Researcher: The site mixes exposed charges with greasy patches and a proline-rich loop, so a binder must cover nonpolar surface without stranding a charge. The target is a carboxypeptidase regulatory-like domain-containing protein from Gemmata, possibly just one domain of it.

Target sequence: MRIWLTMAAVCAALAAAGCGSKRPGEVPVYPVKGRVTFRGEPMPHAVVTFYPLGQPFAQALKCRANADPDGNYRLTTYELNDGAPEGEYGVILYVPPAPPEPHALEVPNPPDRLKGAYLDPAKSKLRYTVRPEPNTINIDLP

Starting minibinder: GAEKYVEKIIEIVKQFPNFKVVGIEVGKDGKDIDAKVLLKPNYSFEELEELDEKLKELLKEMPEDYEFRMYLISYAGHTIPVRIPKKQ

Backbone model:
């Protein structure tokens, strides 16, 4: 009787904590979406990388997005659009030009429209907090 | 084997004009499938979510010891790995 009751409670707790993650070593993630703009103009196709602060960039778990044609993004860490762990983040950005064709595979690293201002984690001053809830984080560049 | 799932993945992605399979690799034990999917510039989140849902349905048919990962490649060559969950 007690074992059956505790198993039911554990299943309910795991379901509540299991925001789509069942893999060992993975941490809870929370939705993160927003829009990238530069001087009020949407930045289409922006490549957005959130990296947790307080650890080396190379070893940090990155949370990534490719923005849509309107500059809207949704972070992926493990599963599509699942978000990021709660915590404090720096952000690096790369905004490619729009190609007429899929030339991007033949011309790796097209020039950044932001001229490298946010490419280096040591230089980027973008800072945001991910809370343990759905997050809207707009990245409005001056 | 993995070949029938590879064929089904290609068939599913072909339903989406804005997505293209540019490579599929199968691991040494024949159970790890990695699909590289190119995103054309004008895709929508709704299209990508629909692709994800169709791949989740396929994954329900795969044995539990199979793994599937999708690598979303932007037109600028940046890659986002996406795990497709086995259950639910």
């Amino acid at each position: 009787m007690r074992i059956w009751l505790t198993m039911a409670a554990v299943c309910a707790a795991l379901a509540a904590a299991g925001c789509g993650s069942k893999r060992p070593g993975e941490v809870p993630v929370y939705p993160v979406k927003g829009r990238v703009t530069f001087r009020g103009e949407p930045m289409p196709h922006a490549v957005v990388t959130f990296y947790p602060l307080g650890q080396p960039f190379a070893q940090a778990l990155k949370c990534r997005a490719n923005a849509d044609p309107d500059g809207n993004y949704r972070l992926t860490t493990y599963e599509l659009n699942d978000g990021a762990p709660e915590g404090e983040y720096g952000v690096i950005l790369y905004v490619p030009p729009a190609p007429p064709e899929p030339h991007a595979l033949e011309v790796p690293n097209p020039p950044d429209r932001l001229k490298g201002a946010y490419l280096d984690p040591a230089k980027s001053k973008l800072r945001y907090t991910v809370r343990p809830e759905p997050n809207t984080i707009n990245i409005d560049l001056p | 084997g993995a070949e029938k799932y590879v064929e089904k993945i290609i068939e599913i992605v072909k339903q989406f004009p804005n997505f293209k399979v540019v490579g599929i690799e199968v691991g040494k034990d024949g159970k790890d499938i990695d699909a590289k999917v190119l995103l054309k510039p004008n895709y929508s989140f709704e299209e990508l979510e629909e692709l994800d849902e169709k791949l989740k349905e396929l994954l329900k048919e795969m044995p539990e010891d199979y793994e599937f990962r999708m690598y979303l490649i932007s037109y600028a060559g940046h890659t986002i790995p996406v795990r497709i969950p086995k259950k639910q």

Modeller: All structures and outcomes here are computed, not measured, so any effect on binding is a prediction.

Researcher: How does the binder fare with Phe45Lys in its second helix and Ile80Leu in its fourth strand?

Modeller: That candidate is strongly disfavored by the calculation. Phe45 lies against target Asp68, Asn72, Tyr73 and Arg74, whereas lysine only grazes Asp68. Leu80 keeps target Arg64 and Thr76 but loses Ala65. Losing the ring's broad coverage is the likelier cause, though the mutations come together.

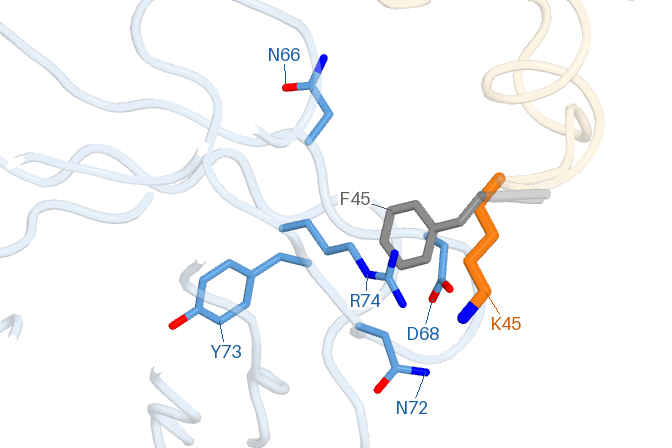
Phe45Lys near target Asp68, Asn72, Tyr73 and Arg74, with the old side chain gray, the new one orange and target residues blue. These views use one predicted model apiece and draw its polar contacts as dashes; the discussion ignores those that don't recur across predictions.

Researcher: What about Tyr66Phe in a loop and His78Asn in the fourth strand?

Modeller: They are expected to help, and both enter the working design. Binder position 66 makes no lasting contact either way. His78 touches target Val47 and Tyr94; asparagine keeps Val47 and hydrogen-bonds to target Asn66, possibly offsetting the bond that binder Tyr43 loses to that residue's backbone.

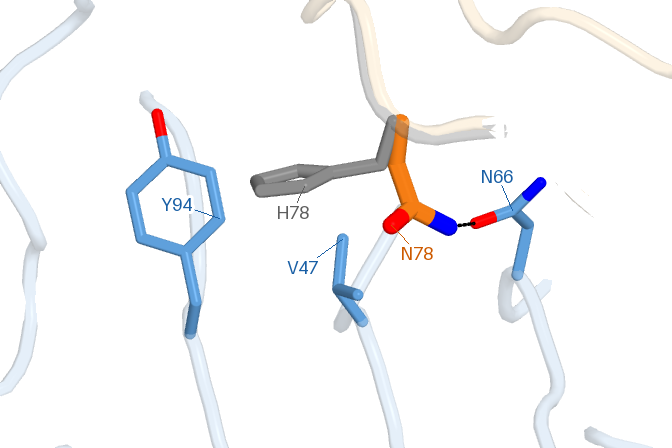
His78Asn beside target Val47, Asn66 and Tyr94.

Researcher: And Tyr43Trp in a loop, with Asp52His in the second helix?

Modeller: The calculation favors this pair, so both are carried forward. Tyr43 only brushes target Asn66 and Pro69, while the larger tryptophan rests on Asp68. Position 52 still meets target Leu80, and shedding a negative charge beside that leucine may also contribute.

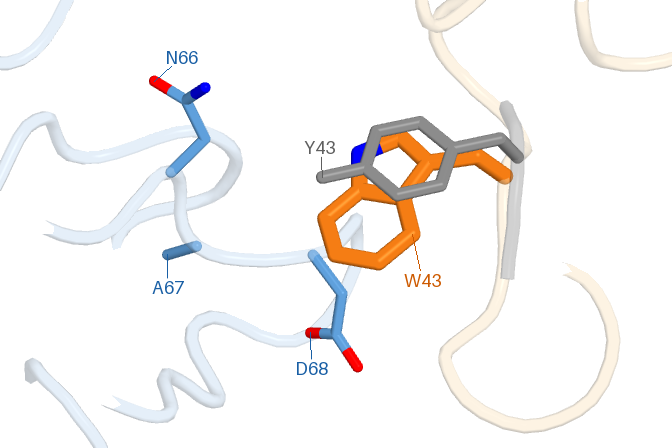
Tyr43Trp beside target Asn66, Ala67 and Asp68.

Researcher: What do the loop mutations Glu64Lys and Tyr75Arg do?

Modeller: They are expected to hurt. Binder position 64 has no stable contact. Tyr75 covers target His45, Pro96 and Pro99 and hydrogen-bonds to the Pro97 backbone. Arginine keeps that bond and Pro99, but trades His45 and Pro96 for Pro102. An aromatic face probably suits these rings better.

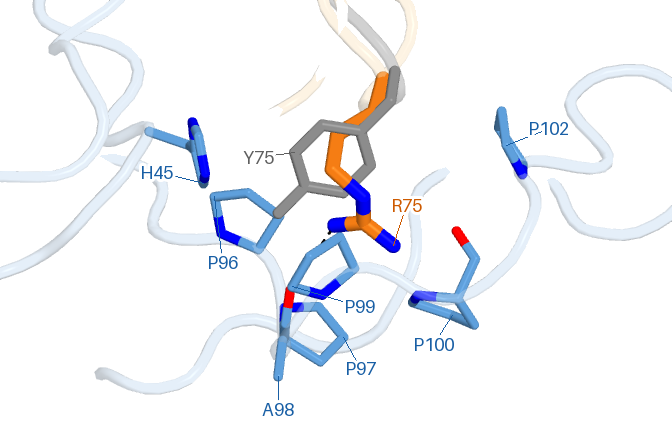
Tyr75Arg with target His45 and the loop from Pro96 to Pro102.

Researcher: How about Trp43Glu with Phe45Glu?

Modeller: These are predicted to be very harmful. Glu43 leaves target Asp68 and just skims Pro69. Glu45 keeps target Arg74 and hydrogen-bonds to Asn81, but abandons Asp68, Asn72 and Tyr73. Replacing rings with acids near an aspartate plausibly costs packing and adds repulsion.

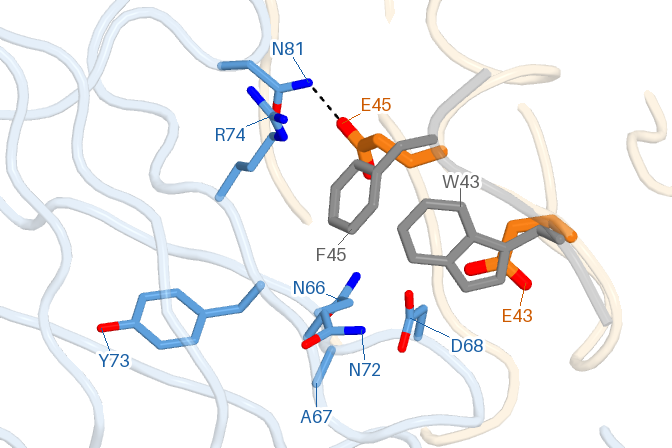
Phe45Glu and Trp43Glu near target Asp68, Asn72, Tyr73, Arg74 and Asn81.

Researcher: And Val22Ile in the first strand, with Glu49Pro in the second helix?

Modeller: The calculation strongly disfavors them. Ile22 gains a faint touch on target Leu105, and position 49 swaps marginal contact with target Arg74 and Asn81 for marginal contact with Leu80. That explains little, but proline lacks a backbone NH and may distort the helix carrying Phe45.

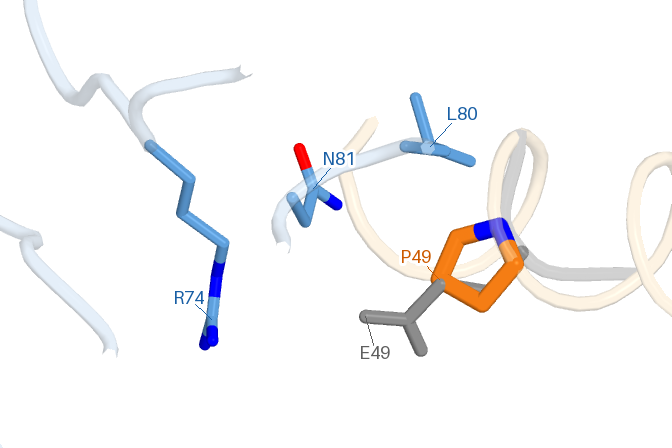
Glu49Pro near target Arg74, Leu80 and Asn81.

Researcher: What happens with Ser74His in the third strand and Asn78Trp?

Modeller: This candidate is predicted to be harmful. Ser74 hardly reaches target Asn66, while histidine hydrogen-bonds to the target His45 backbone and touches His45, Val47, Asn66 and Pro96. Trp78 keeps target Val47 and adds Tyr94 but loses the Asn66 bond. Added contact is no guarantee; perhaps two larger neighbours crowd the site.

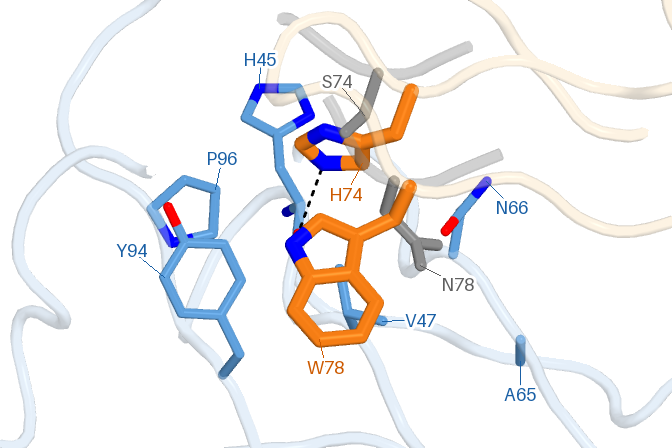
Ser74His and Asn78Trp among target His45, Val47, Asn66, Tyr94 and Pro96.

Researcher: What of Leu48Phe in the second helix and Arg83Asp in the fourth strand?

Modeller: They are expected to hurt badly, and no reliable binding arrangement emerges. In the working design, Leu48 meets target Leu80, while Arg83 forms salt bridges with target Glu26 and Glu79 and pairs its backbone with Tyr78. Aspartate could repel those glutamates, although the bulkier Phe48 may share the blame.

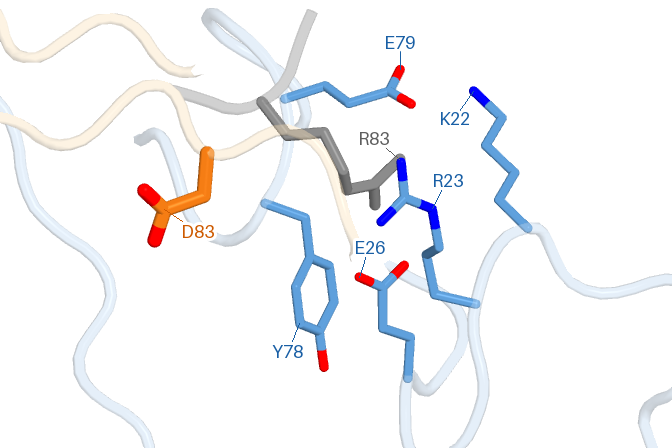
Arg83Asp, laid onto the earlier design's pose, near target Arg23, Glu26, Tyr78 and Glu79.

Researcher: And Leu39Ile in the second strand, with Pro85Arg in the fourth?

Modeller: These are predicted to be helpful and join the working design. Either residue at 39 only grazes target Asn66. Pro85 simply rests on target Glu79, whereas arginine forms salt bridges with Glu26 and Glu79, which likely outweigh its closeness to the positive target Arg23. The binder repositions: Arg83 leaves Arg23, Glu67 loses its salt bridge there, and Lys86 gains a backbone hydrogen bond to it.

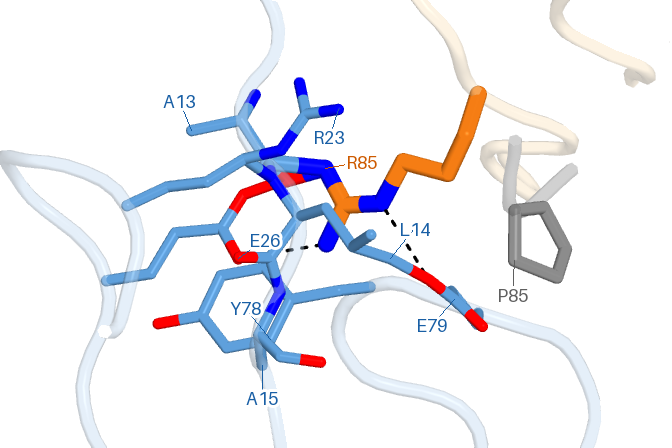
Pro85Arg near target Arg23, Glu26 and Glu79, with the old binder laid onto the new pose.

Researcher: How do His52Tyr and Ile80Ser fare?

Modeller: They are heavily disfavored by the calculation. Tyr52 keeps histidine's contact with target Leu80. Ile80 spans target Arg64, Ala65, Asn66 and Thr76, but serine offers only a hydrogen bond to Asn66. The binder shifts and Arg83 loses its backbone pairing, suggesting that isoleucine's bulk seats this strand.

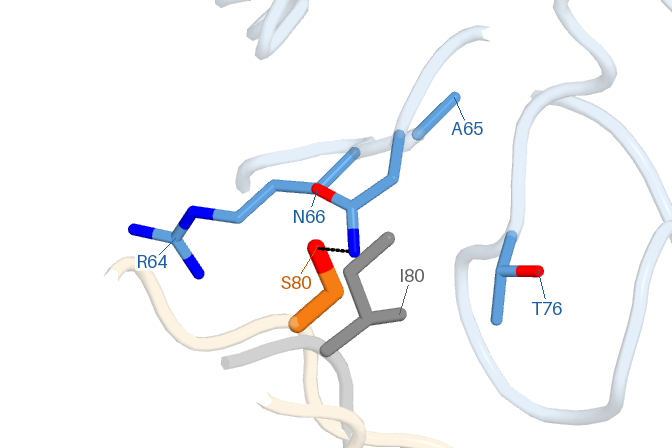
Ile80Ser against target Arg64, Ala65, Asn66 and Thr76.

Researcher: What about Ile24Val in the first strand and Arg85Trp?

Modeller: Expect them to hurt. Position 24 has no persistent target contact. Tryptophan still leans on target Glu79 but cannot form arginine's salt bridges, and Lys86 loses its bond as the binder moves. This supports a role for positive charge at 85.

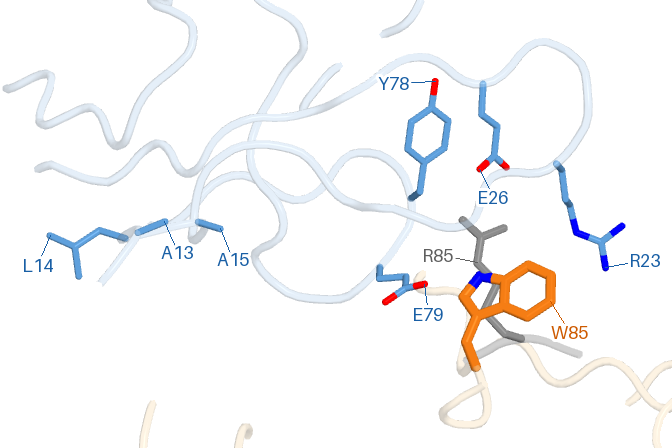
Arg85Trp near target Arg23, Glu26 and Glu79.

Researcher: And Trp43Glu with His52Glu?

Modeller: The pair is predicted to be very harmful. Trp43, by now against target Ala67 and Asp68, gives way to a glutamate that scarcely reaches Pro69. Glu52 retains target Leu80 but sits near the like-charged Glu79. The binder shifts, and either acid could be responsible.

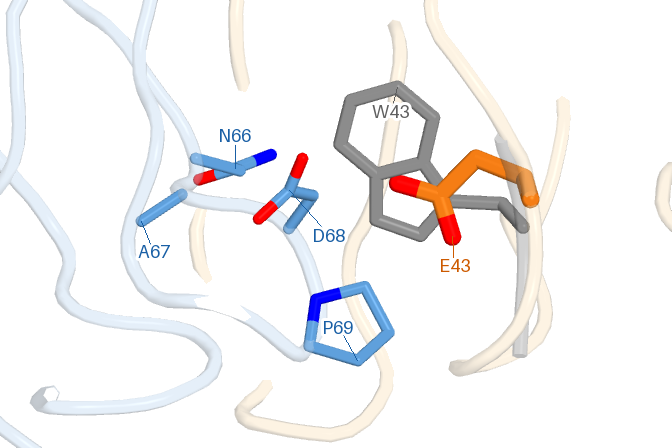
Trp43Glu near target Ala67, Asp68 and Pro69.

Researcher: What does His52Tyr do alongside Asn78Phe?

Modeller: The combination is predicted to be harmless, with no clear gain, so the working design stands. Tyr52 still meets target Leu80, and Phe78 adds target Tyr94 to asparagine's Val47 contact. Tyrosine's apparent tolerance here points to Ile80Ser as the earlier problem.

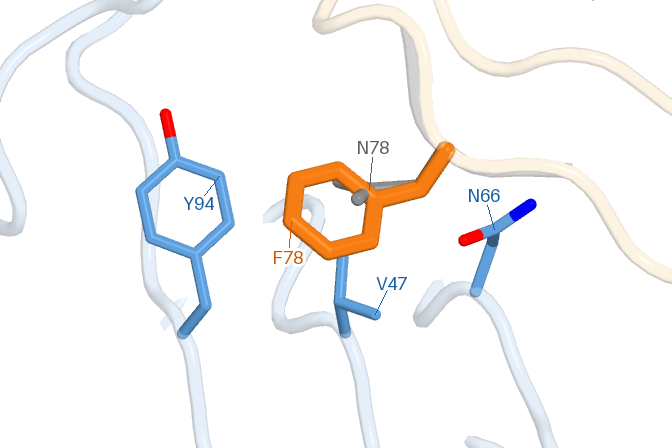
Asn78Phe beside target Val47, Asn66 and Tyr94.

Researcher: How about Asp32Tyr in the second strand and Leu48Trp?

Modeller: They are expected to hurt greatly. Position 32 makes no regular target contact, and Trp48 touches target Leu80 just as leucine does, so contacts leave this unexplained. Both candidates with a ring at 48 do poorly, hinting at limited room.

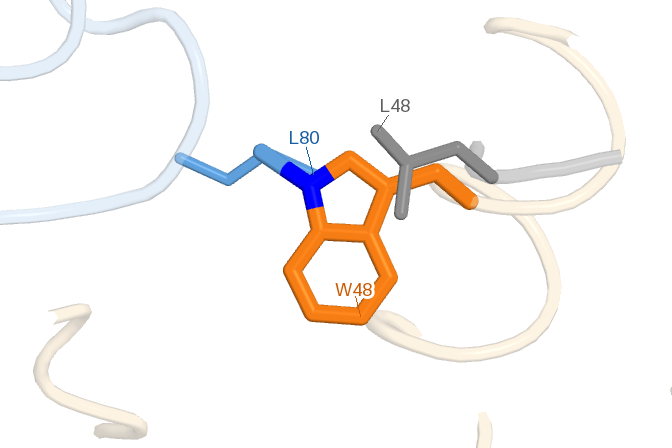
Leu48Trp beside target Leu80.

Researcher: And Trp43Glu with Tyr75Arg?

Modeller: The calculation strongly disfavors this candidate. Glu43 again gives up target Ala67 and Asp68. Arg75 retains only target Pro99, losing His45, Pro96 and the Pro97 backbone bond. The binder shifts, plausibly because both aromatic supports are gone.

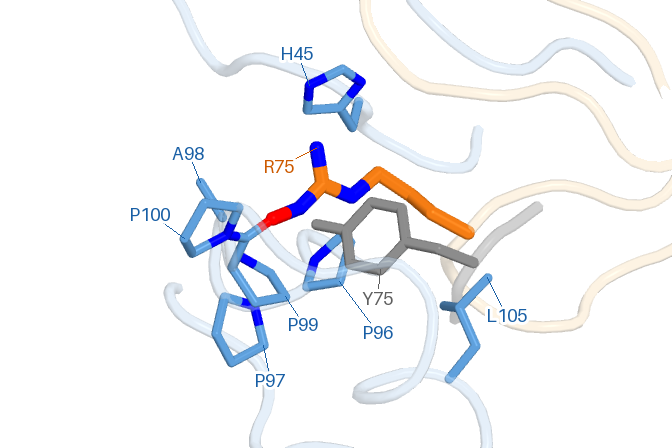
Tyr75Arg near target His45, Pro96, Pro97 and Pro99.

Researcher: What about Ile10Leu in the first helix and Ile39Gly?

Modeller: These are predicted to be harmful. Position 10 has no settled target contact, and glycine loses only a light touch on target Asn66. The binder nevertheless moves and Lys86 loses its bond; perhaps glycine loosens the second strand.

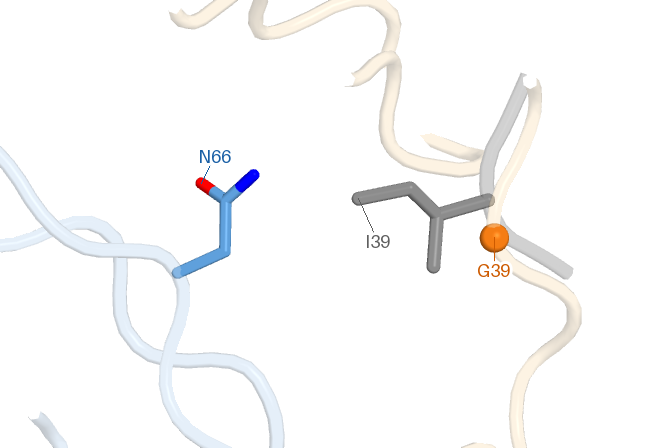
Ile39Gly near target Asn66.

Researcher: Which design is best overall?

Modeller: The one combining Leu39Ile, Tyr43Trp, Asp52His, Tyr66Phe, His78Asn and Pro85Arg. It is strongly favored over the start, with a confidently predicted interface.

Its sequence: GAEKYVEKIIEIVKQFPNFKVVGIEVGKDGKDIDAKVLIKPNWSFEELEELHEKLKELLKEMPEDFEFRMYLISYAGNTIPVRIRKKQ

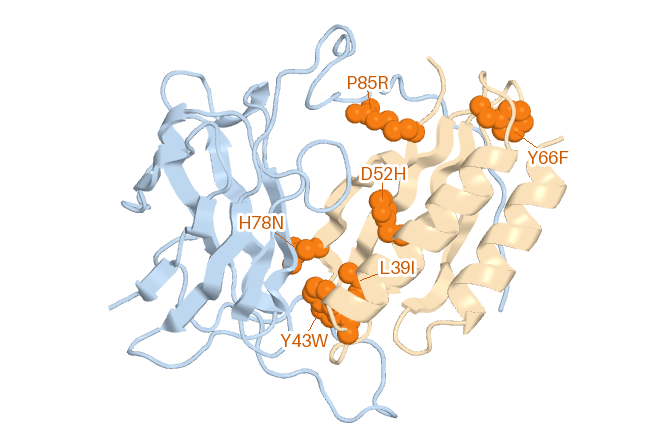
The final complex, with the target pale blue, the binder pale orange and side chains that differ from the start as orange spheres.

Researcher: So what does this target want from a binder?

Modeller: With the caveat that every mutation comes paired, the predictions favor aromatic coverage: Trp43 on target Ala67 and Asp68, Phe45 across Asp68 and Asn72 to Arg74, and Tyr75 against His45 and the proline-rich loop. They favor Ile80 over target Arg64 to Asn66 and Thr76, and Leu48 with histidine or tyrosine at 52 beside target Leu80. Arg83 and Arg85 supply positive charge near target Glu26 and Glu79, while position 78 appears to accept asparagine or phenylalanine.

They disfavor charges replacing the aromatic rings, acids at 52 or 83, rings at 48, serine at 80, proline at 49 in the helix and glycine at 39 in the strand.